Ranking nanobody mutants against a nitrite reductase subunit

The target was the small subunit of nitrite reductase [NAD(P)H] from Gammaproteobacteria.

Target sequence: MTTTTNKAWRTICKATELVKDSGISALIANSAGEDEQIAIFHIPNSEEKIYAVGNYDPIGQANVLYRGLVGCIDDEPVVSSPLYKQHYSLKTGRCLQEDQTIAVYDIRIENEQVQLFY

Starting nanobody, numbered sequentially along the chain: QVQLQESGGGLVQAGGSLRLSCTTSGFDVSGSLNSWFRQAPGEEREFVGAIVWKIGYTDYADSVKGRFTISRDNAKNTFYLQMNSLKTEDTAVYYCAALDLEETDPPEQREYWGQGTQVTVSS

This is the structural model for those sequences.
Amino acid sequence: MTTTTNKAWRTICKATELVKDSGISALIANSAGEDEQIAIFHIPNSEEKIYAVGNYDPIGQANVLYRGLVGCIDDEPVVSSPLYKQHYSLKTGRCLQEDQTIAVYDIRIENEQVQLFY
Amino acid sequence: QVQLQESGGGLVQAGGSLRLSCTTSGFDVSGSLNSWFRQAPGEEREFVGAIVWKIGYTDYADSVKGRFTISRDNAKNTFYLQMNSLKTEDTAVYYCAALDLEETDPPEQREYWGQGTQVTVSS
């Protein structure tokens, strides 16, 4: 019998599936076996270049953040919800206008693969 | 069966204008986010702009802001990209996309793409 609860770097997609200055979505299964939708942003001119957050907009109540407009506010990379224009930090997940937070994930590009740590 | 079809592409001189159309069928666009993307040879696909159909909110990439406008026609289930003051760097295949905002499924099951239309801007 084997058990594992450890997080690991897991391949989500090939780097060629990324969209410049925009998001893509992915579905992962968390440690509880529940599906989570992830938004992955490729921002080549930013410090970290690639970011991963929850796709659910808690203010707009829809899985839409991957189609939000990316930008920078006071040197903070953000995504703006397409529904109500709220800005979420891609580094911390905090909404800049209201007391709401989205999940943030560690992400990297390794050997032409996009990998998420979960 | 959901289908998106771009039209209106072609060859245009720099400084000119084109209007692209994206006609949808098999899909209720009233609850959708509608987007335009483009991809030049050897480049990543990039965002151009989007409209939230129901409320009419639009956003645009910085590279096209002020020159491109997105609009919609509810009666024709069609949304448009008006491209003015075209530059040679606007040369690309343009794709329309529609995301159903009322579904909770993963985007692969509720986002739809057209096949692309070529826009070529000559000097």
């Amino acid at each position: 019998m084997t058990t594992t609860t450890n997080k690991a770097w897991r391949t989500i997609c090939k780097a060629t599936e990324l969209v410049k200055d925009s998001g893509i979505s992915a579905l992962i299964a968390n440690s509880a076996g529940e599906d989570e939708q992830i938004a992955i942003f490729h921002i080549p001119n930013s410090e970290e270049k690639i970011y991963a957050v929850g796709n659910y907009d808690p203010i707009g109540q829809a899985n839409v953040l991957y189609r939000g407009l990316v930008g920078c506010i006071d040197d903070e990379p953000v995504v703006s919800s397409p529904l109500y224009k709220q800005h979420y930090s891609l580094k911390t997940g905090r909404c800049l206008q209201e007391d709401q937070t989205i999940a943030v994930y560690d992400i990297r590009i390794e050997n032409e693969q996009v990998q998420l740590f979960y | 069966q959901v289908q998106l079809q771009e039209s209106g592409g072609g060859l245009v001189q720099a400084g000119g204008s084109l209007r692209l159309s994206c006609t949808t069928s098999g899909f209720d666009v009233s609850g959708s986010l509608n987007s335009w993307f483009r991809q030049a040879p050897g480049e990543e696909r990039e965002f151009v702009g989007a409209i939230v159909w129901k409320i009419g909110y639009t956003d645009y990439a910085d590279s096209v802001k002020g020159r491109f406008t997105i609009s919609r026609d509810n009666a024709k289930n069609t949304f448009y990209l008006q491209m003015n003051s075209l530059k040679t760097e606007d040369t690309a295949v343009y794709y329309c996309a529609a995301l159903d905002l009322e579904e909770t499924d993963p985007p692969e099951q509720r986002e739809y793409w057209g096949q692309g239309t070529q826009v070529t801007v000559s000097s």

Every structure and effect described here was computed, not measured.

The first mutant, Thr58→Glu in CDR2, was predicted to bind worse than the starting design, which remained the incumbent. Thr58 had hydrogen-bonded through its backbone to target Lys85. Glutamate has the same backbone, and the mutant could not be placed reliably, so the contacts left the loss unexplained.

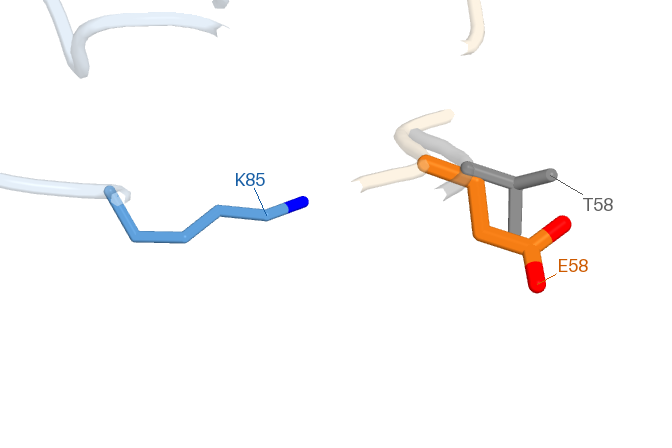
Thr58→Glu overlaid on the earlier pose, with the old side chain gray, the new one orange and target Lys85 blue. In every panel, a dashed line is a polar contact in that particular model; some don't hold up in repeat predictions, and the text doesn't count them.

With Glu111→Arg in CDR3, predicted affinity fell. Glu111 had formed a salt bridge with target Arg67, and had both packed against and hydrogen-bonded to target Tyr66. No dependable pose emerged, plausibly because the mutation set two positive charges face to face.

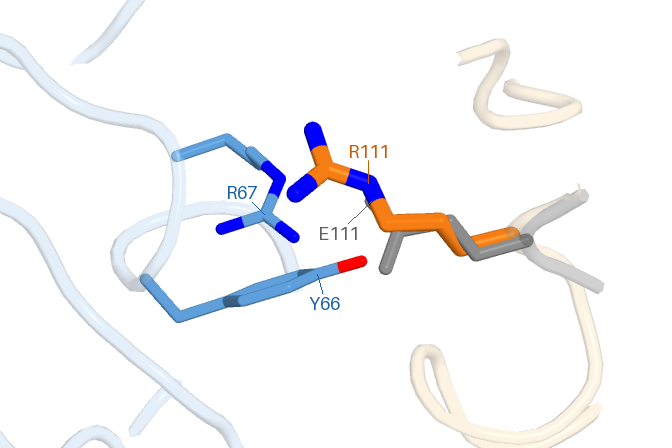
Glu111→Arg overlaid on the earlier pose, beside target Tyr66 and Arg67.

Leu101→Ala + Pro107→Leu ranked lower. In CDR3, Leu101 had rested on target Val64 and Leu83, and Pro107 on target Ser25 and Tyr66. Trimming a hydrophobic side chain or replacing a rigid proline could each have hurt, but the mutant's placement was uncertain.

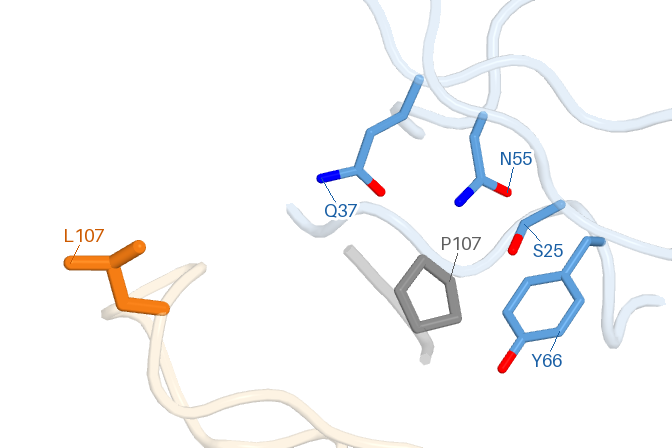
Pro107→Leu on the earlier pose, among target Ser25, Gln37, Asn55 and Tyr66.

Asp59→Gly in CDR2 was predicted to stabilize the complex and became the incumbent. Aspartate had lain against target Leu69 and formed a salt bridge with target Lys85, whereas glycine only grazed that leucine. Binder Thr58 also lost its backbone hydrogen bond, while framework Phe47 gained contact with target Ser22. Removing a charge from beside a hydrophobic residue may have outweighed the lost polar bonds.

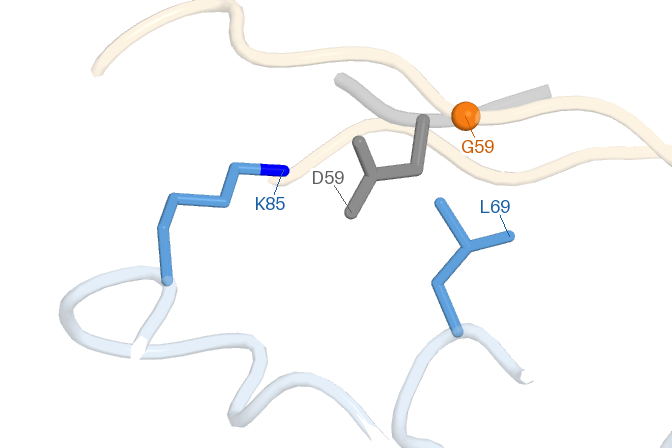
Asp59→Gly beside target Leu69 and Lys85.

Gly31→Ser + Leu33→Val + Val52→Leu made predicted binding far stronger, and all three mutations were carried forward. In CDR1, position 31 had no steady contact before or after, and Val33 kept target Pro82 but gave up target Arg67. In CDR2, Leu52 reached target Leu69 as well as Pro82, while binder Phe47 picked up target Asp21. Fuller coverage of the hydrophobic surface was a plausible cause, though no single mutation could be credited.

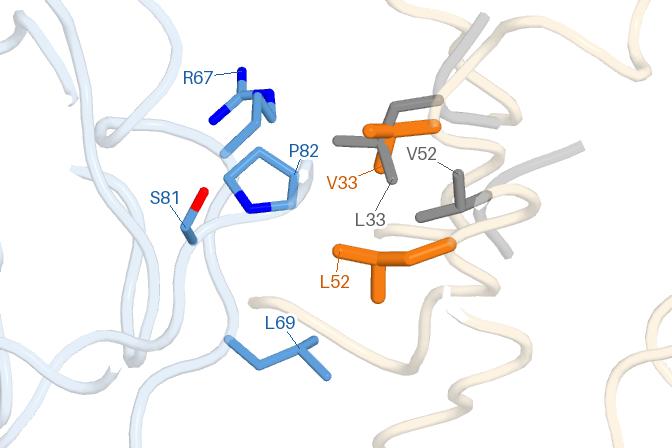
Val52→Leu and Leu33→Val with target Arg67, Leu69, Ser81 and Pro82.

Leu52→Phe ranked far below the new incumbent. Leucine had fitted against target Leu69 and Pro82, but phenylalanine yielded no trustworthy pose. Both are hydrophobic, so the larger, rigid ring probably had the wrong shape for this space.

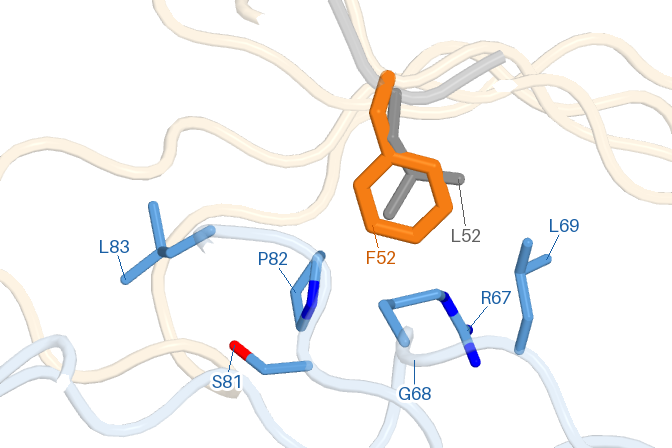
Leu52→Phe on the earlier pose, near target Arg67, Leu69, Pro82 and Leu83.

For Ile55→Asp + Gln109→Trp + Glu111→Lys, predicted affinity fell sharply. Ile55 had skimmed the target from Ser81 to Lys85, Gln109 had lacked a steady partner, and Glu111 had engaged target Tyr66 and Arg67. The mutant had no clear binding mode. Charge reversal at 111 was a likely contributor, although the other mutations could also have mattered.

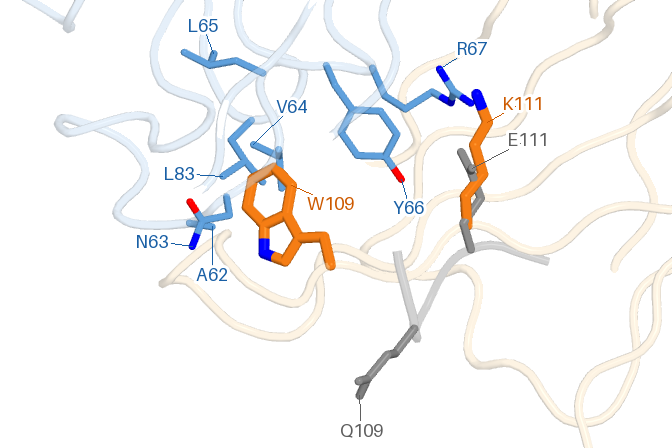
Gln109→Trp and Glu111→Lys on the earlier pose, near target Ala62, Asn63, Tyr66 and Arg67.

Val33→Tyr was predicted to bind better and took over as incumbent. Valine had touched only target Pro82. Tyrosine kept that contact, lay against target Arg67 and hydrogen-bonded to its backbone, suggesting that a long ring with a polar tip could use surface beyond valine's reach.

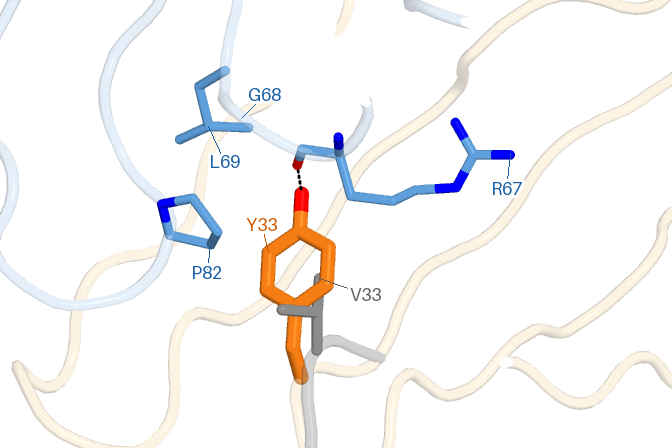
Val33→Tyr with target Arg67, Gly68, Leu69 and Pro82.

Leu52→Asp + Leu99→Pro was predicted to destabilize the complex severely. Leu52 had covered target Leu69 and Pro82, and Leu99 in CDR3 had met target Val64 and Arg67. The mutant could not be positioned with confidence. Aspartate may have put a charge on a nonpolar patch, and proline may have distorted the loop.

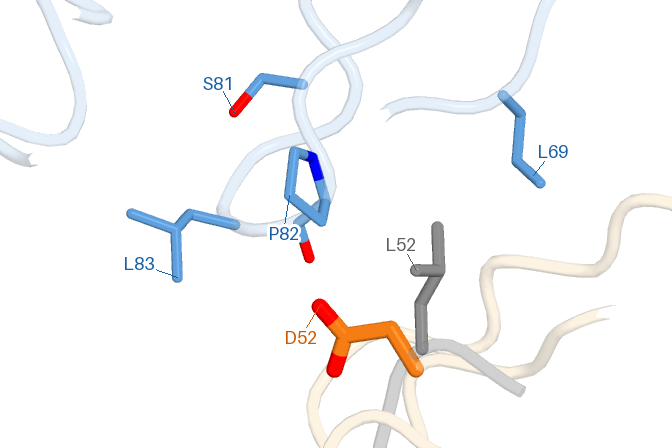
Leu52→Asp on the earlier pose, with target Leu69, Ser81, Pro82 and Leu83.

Pro107→Ala gave weaker predicted binding. Proline had only brushed target Gln61 and Ala62, whereas alanine and its neighbor Pro106 settled against target Asp35. Despite other new contacts, framework Glu46 lost its salt bridge to target Lys20, and binder Phe47 its backbone hydrogen bond to the same residue. Proline may therefore have mattered more for loop shape than for direct contact.

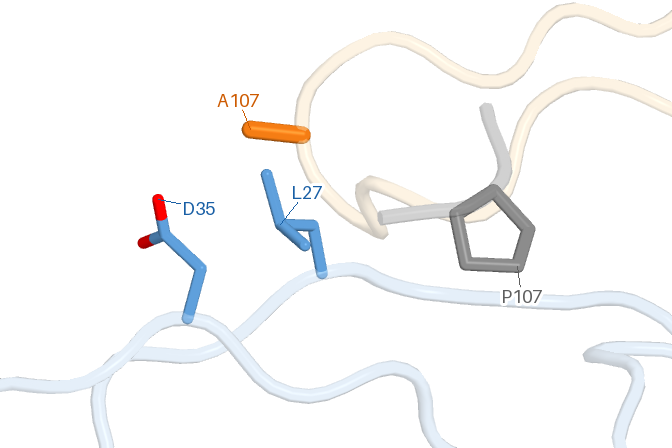
Pro107→Ala with target Leu27 and Asp35, the old binder overlaid on the new pose.

Pro107→Asn + Glu111→Gln ranked far lower. Asn107 made only glancing contact with target Gln37 and Asn63. Gln111 hydrogen-bonded to target Arg67 but lost the salt bridge and the contacts with target Tyr66. The pose shifted, and binder Glu46 parted from target Lys20. A neutral amide seemed a poor substitute for the acid, though the proline was lost at the same time.

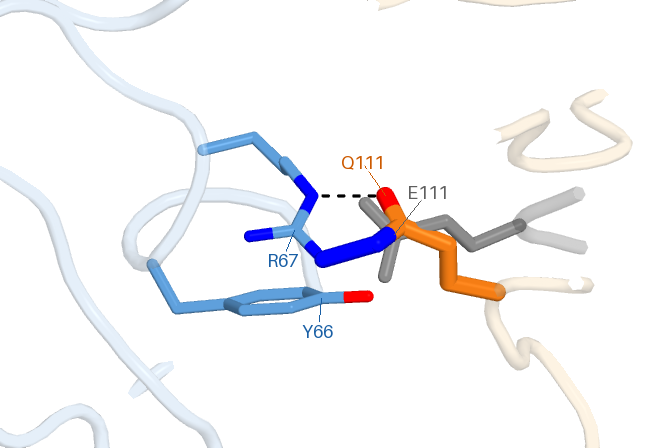
Glu111→Gln beside target Tyr66 and Arg67.

Leu52→Asp + Leu99→Ile was predicted to bind much worse. Asp52 lost target Leu69 and scarcely reached target Pro82, while Ile99 traded target Val64 for Tyr66 and kept Arg67. Binder Phe47 also left target Asp21. Lost hydrophobic cover at 52 would fit both mutants carrying this aspartate, but neither tested it alone.

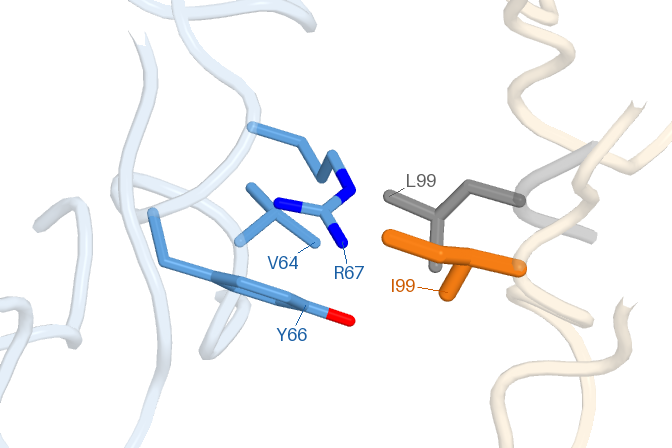
Leu99→Ile with target Val64, Tyr66 and Arg67.

With Tyr33→Leu + Ile55→Leu + Tyr57→Ile, predicted binding was far weaker. Tyr33 had engaged target Arg67 and Pro82, while Ile55 and Tyr57 had leaned on target Lys85. No convincing pose remained. The loss of two aromatic rings and the Tyr33 hydrogen bond might have been responsible, but the effects could not be separated.

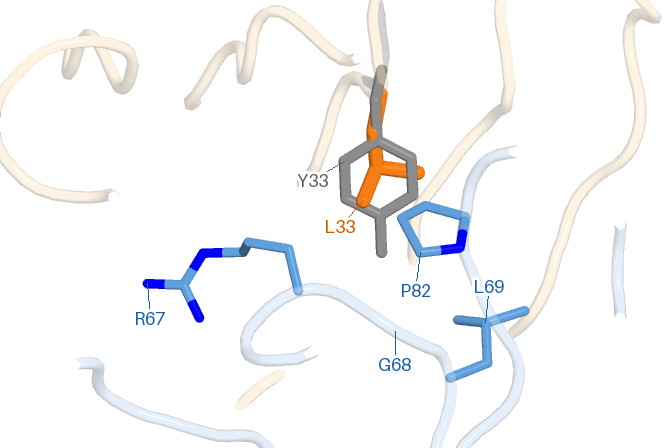
Tyr33→Leu on the earlier pose, with target Arg67, Gly68, Leu69 and Pro82.

Tyr33→Val + Tyr57→Phe ranked higher and became the incumbent. Val33 again touched only target Pro82, and Phe57 lay against target Lys85 as tyrosine had. This mutant differed from the earlier Val33 incumbent only at 57, which pointed to phenylalanine as the source of the gain. The contacts did not reveal why removing the hydroxyl helped.

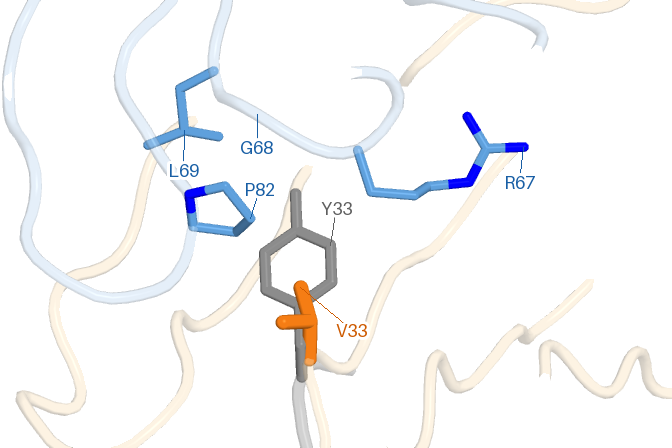
Tyr33→Val with target Arg67, Gly68, Leu69 and Pro82.

After Glu111→His, predicted affinity fell steeply. Glutamate had packed against target Tyr66 and paired with the charge of target Arg67. Histidine, being mostly neutral, presumably could not replace that attraction, and its mutant had no reliable pose.

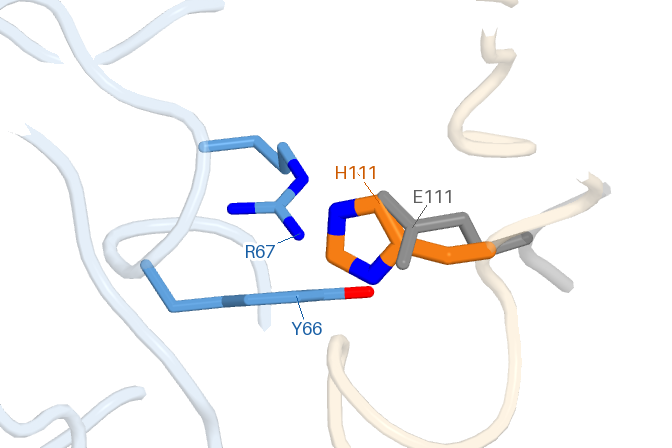
Glu111→His on the earlier pose, beside target Tyr66 and Arg67.

Ile55→Asn + Phe57→Tyr was predicted to bind far worse. Ile55 had lightly touched target Leu83, Tyr84 and Lys85, and Phe57 had rested on that lysine. The mutant could not be placed securely, unlike the earlier incumbent that differed from it only by having Ile55. Even light hydrophobic contact at 55 may thus have been valuable.

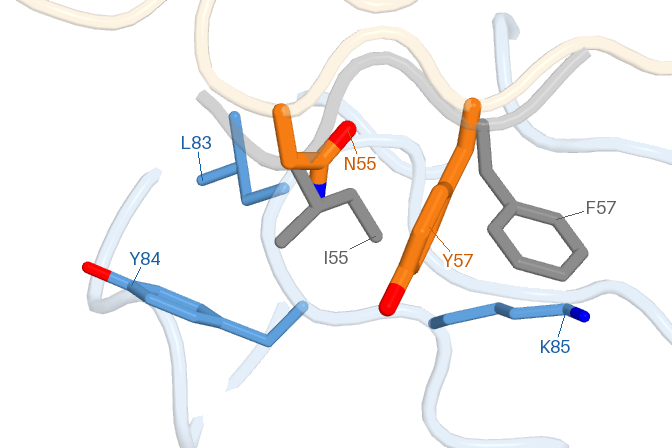
Phe57→Tyr and Ile55→Asn on the earlier pose, with target Leu83, Tyr84 and Lys85.

Glu111→Ile was predicted to destabilize the complex greatly. Isoleucine offered nonpolar surface for target Tyr66 but no charge for target Arg67, and the binding mode became uncertain. Packing alone was apparently insufficient here.

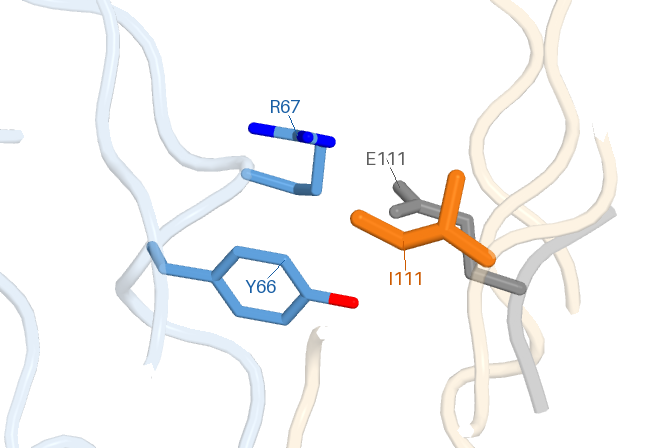
Glu111→Ile on the earlier pose, beside target Tyr66 and Arg67.

Thr58→Tyr + Glu111→Tyr ranked far below the incumbent. Thr58 had just grazed target Leu69, while Glu111 had held target Tyr66 and Arg67. No credible pose was found. Losing the salt bridge was again a likely cause, though added bulk at 58 may have contributed.

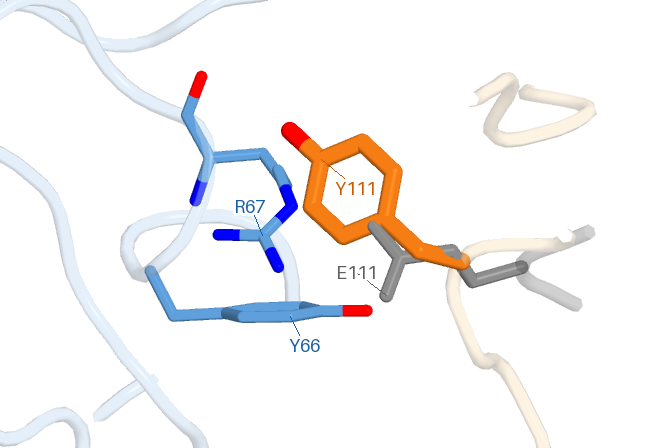
Glu111→Tyr on the earlier pose, beside target Tyr66 and Arg67.

The best design overall carried Gly31→Ser + Leu33→Val + Val52→Leu + Tyr57→Phe + Asp59→Gly. It ranked far higher than the start, and its interface was predicted with confidence.

Final sequence: QVQLQESGGGLVQAGGSLRLSCTTSGFDVSSSVNSWFRQAPGEEREFVGAILWKIGFTGYADSVKGRFTISRDNAKNTFYLQMNSLKTEDTAVYYCAALDLEETDPPEQREYWGQGTQVTVSS

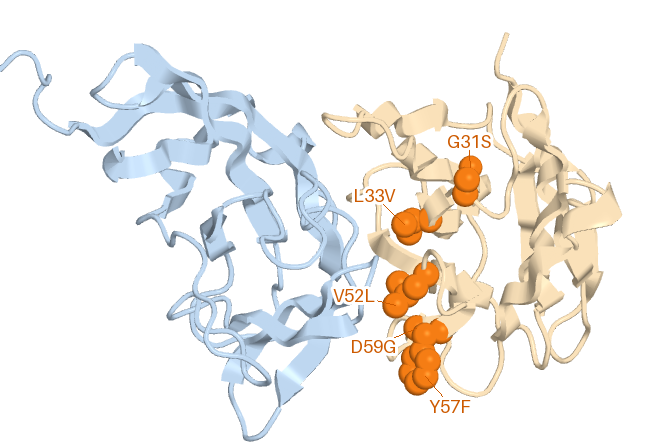
The whole final complex, with the target pale blue, the binder pale orange and side chains that differ from the start as orange spheres.

Against this target, the predictions favored glutamate at binder position 111, facing target Tyr66 and Arg67. Every mutant that replaced it ranked lower. They also favored hydrophobic cover for target Leu69, Pro82 and Leu83, supplied by binder Leu52, Val33, Trp53 and Leu101, with Leu99 against target Val64 and Arg67. In CDR2, glycine was preferred to aspartate at 59, and phenylalanine to tyrosine at 57, beside target Lys85. Tyrosine outranked valine at binder position 33, but was never combined with Phe57.

The framework carried another part of the modelled interface: Glu44, Arg45, Glu46 and Phe47 held target Lys20 through backbone hydrogen bonds and a salt bridge, although none was mutated. The predictions favored keeping binder Pro107, Thr58 and probably Ile55, and avoiding a positive or neutral residue at 111, a bulky ring at 52 and, less certainly, an acid at 52.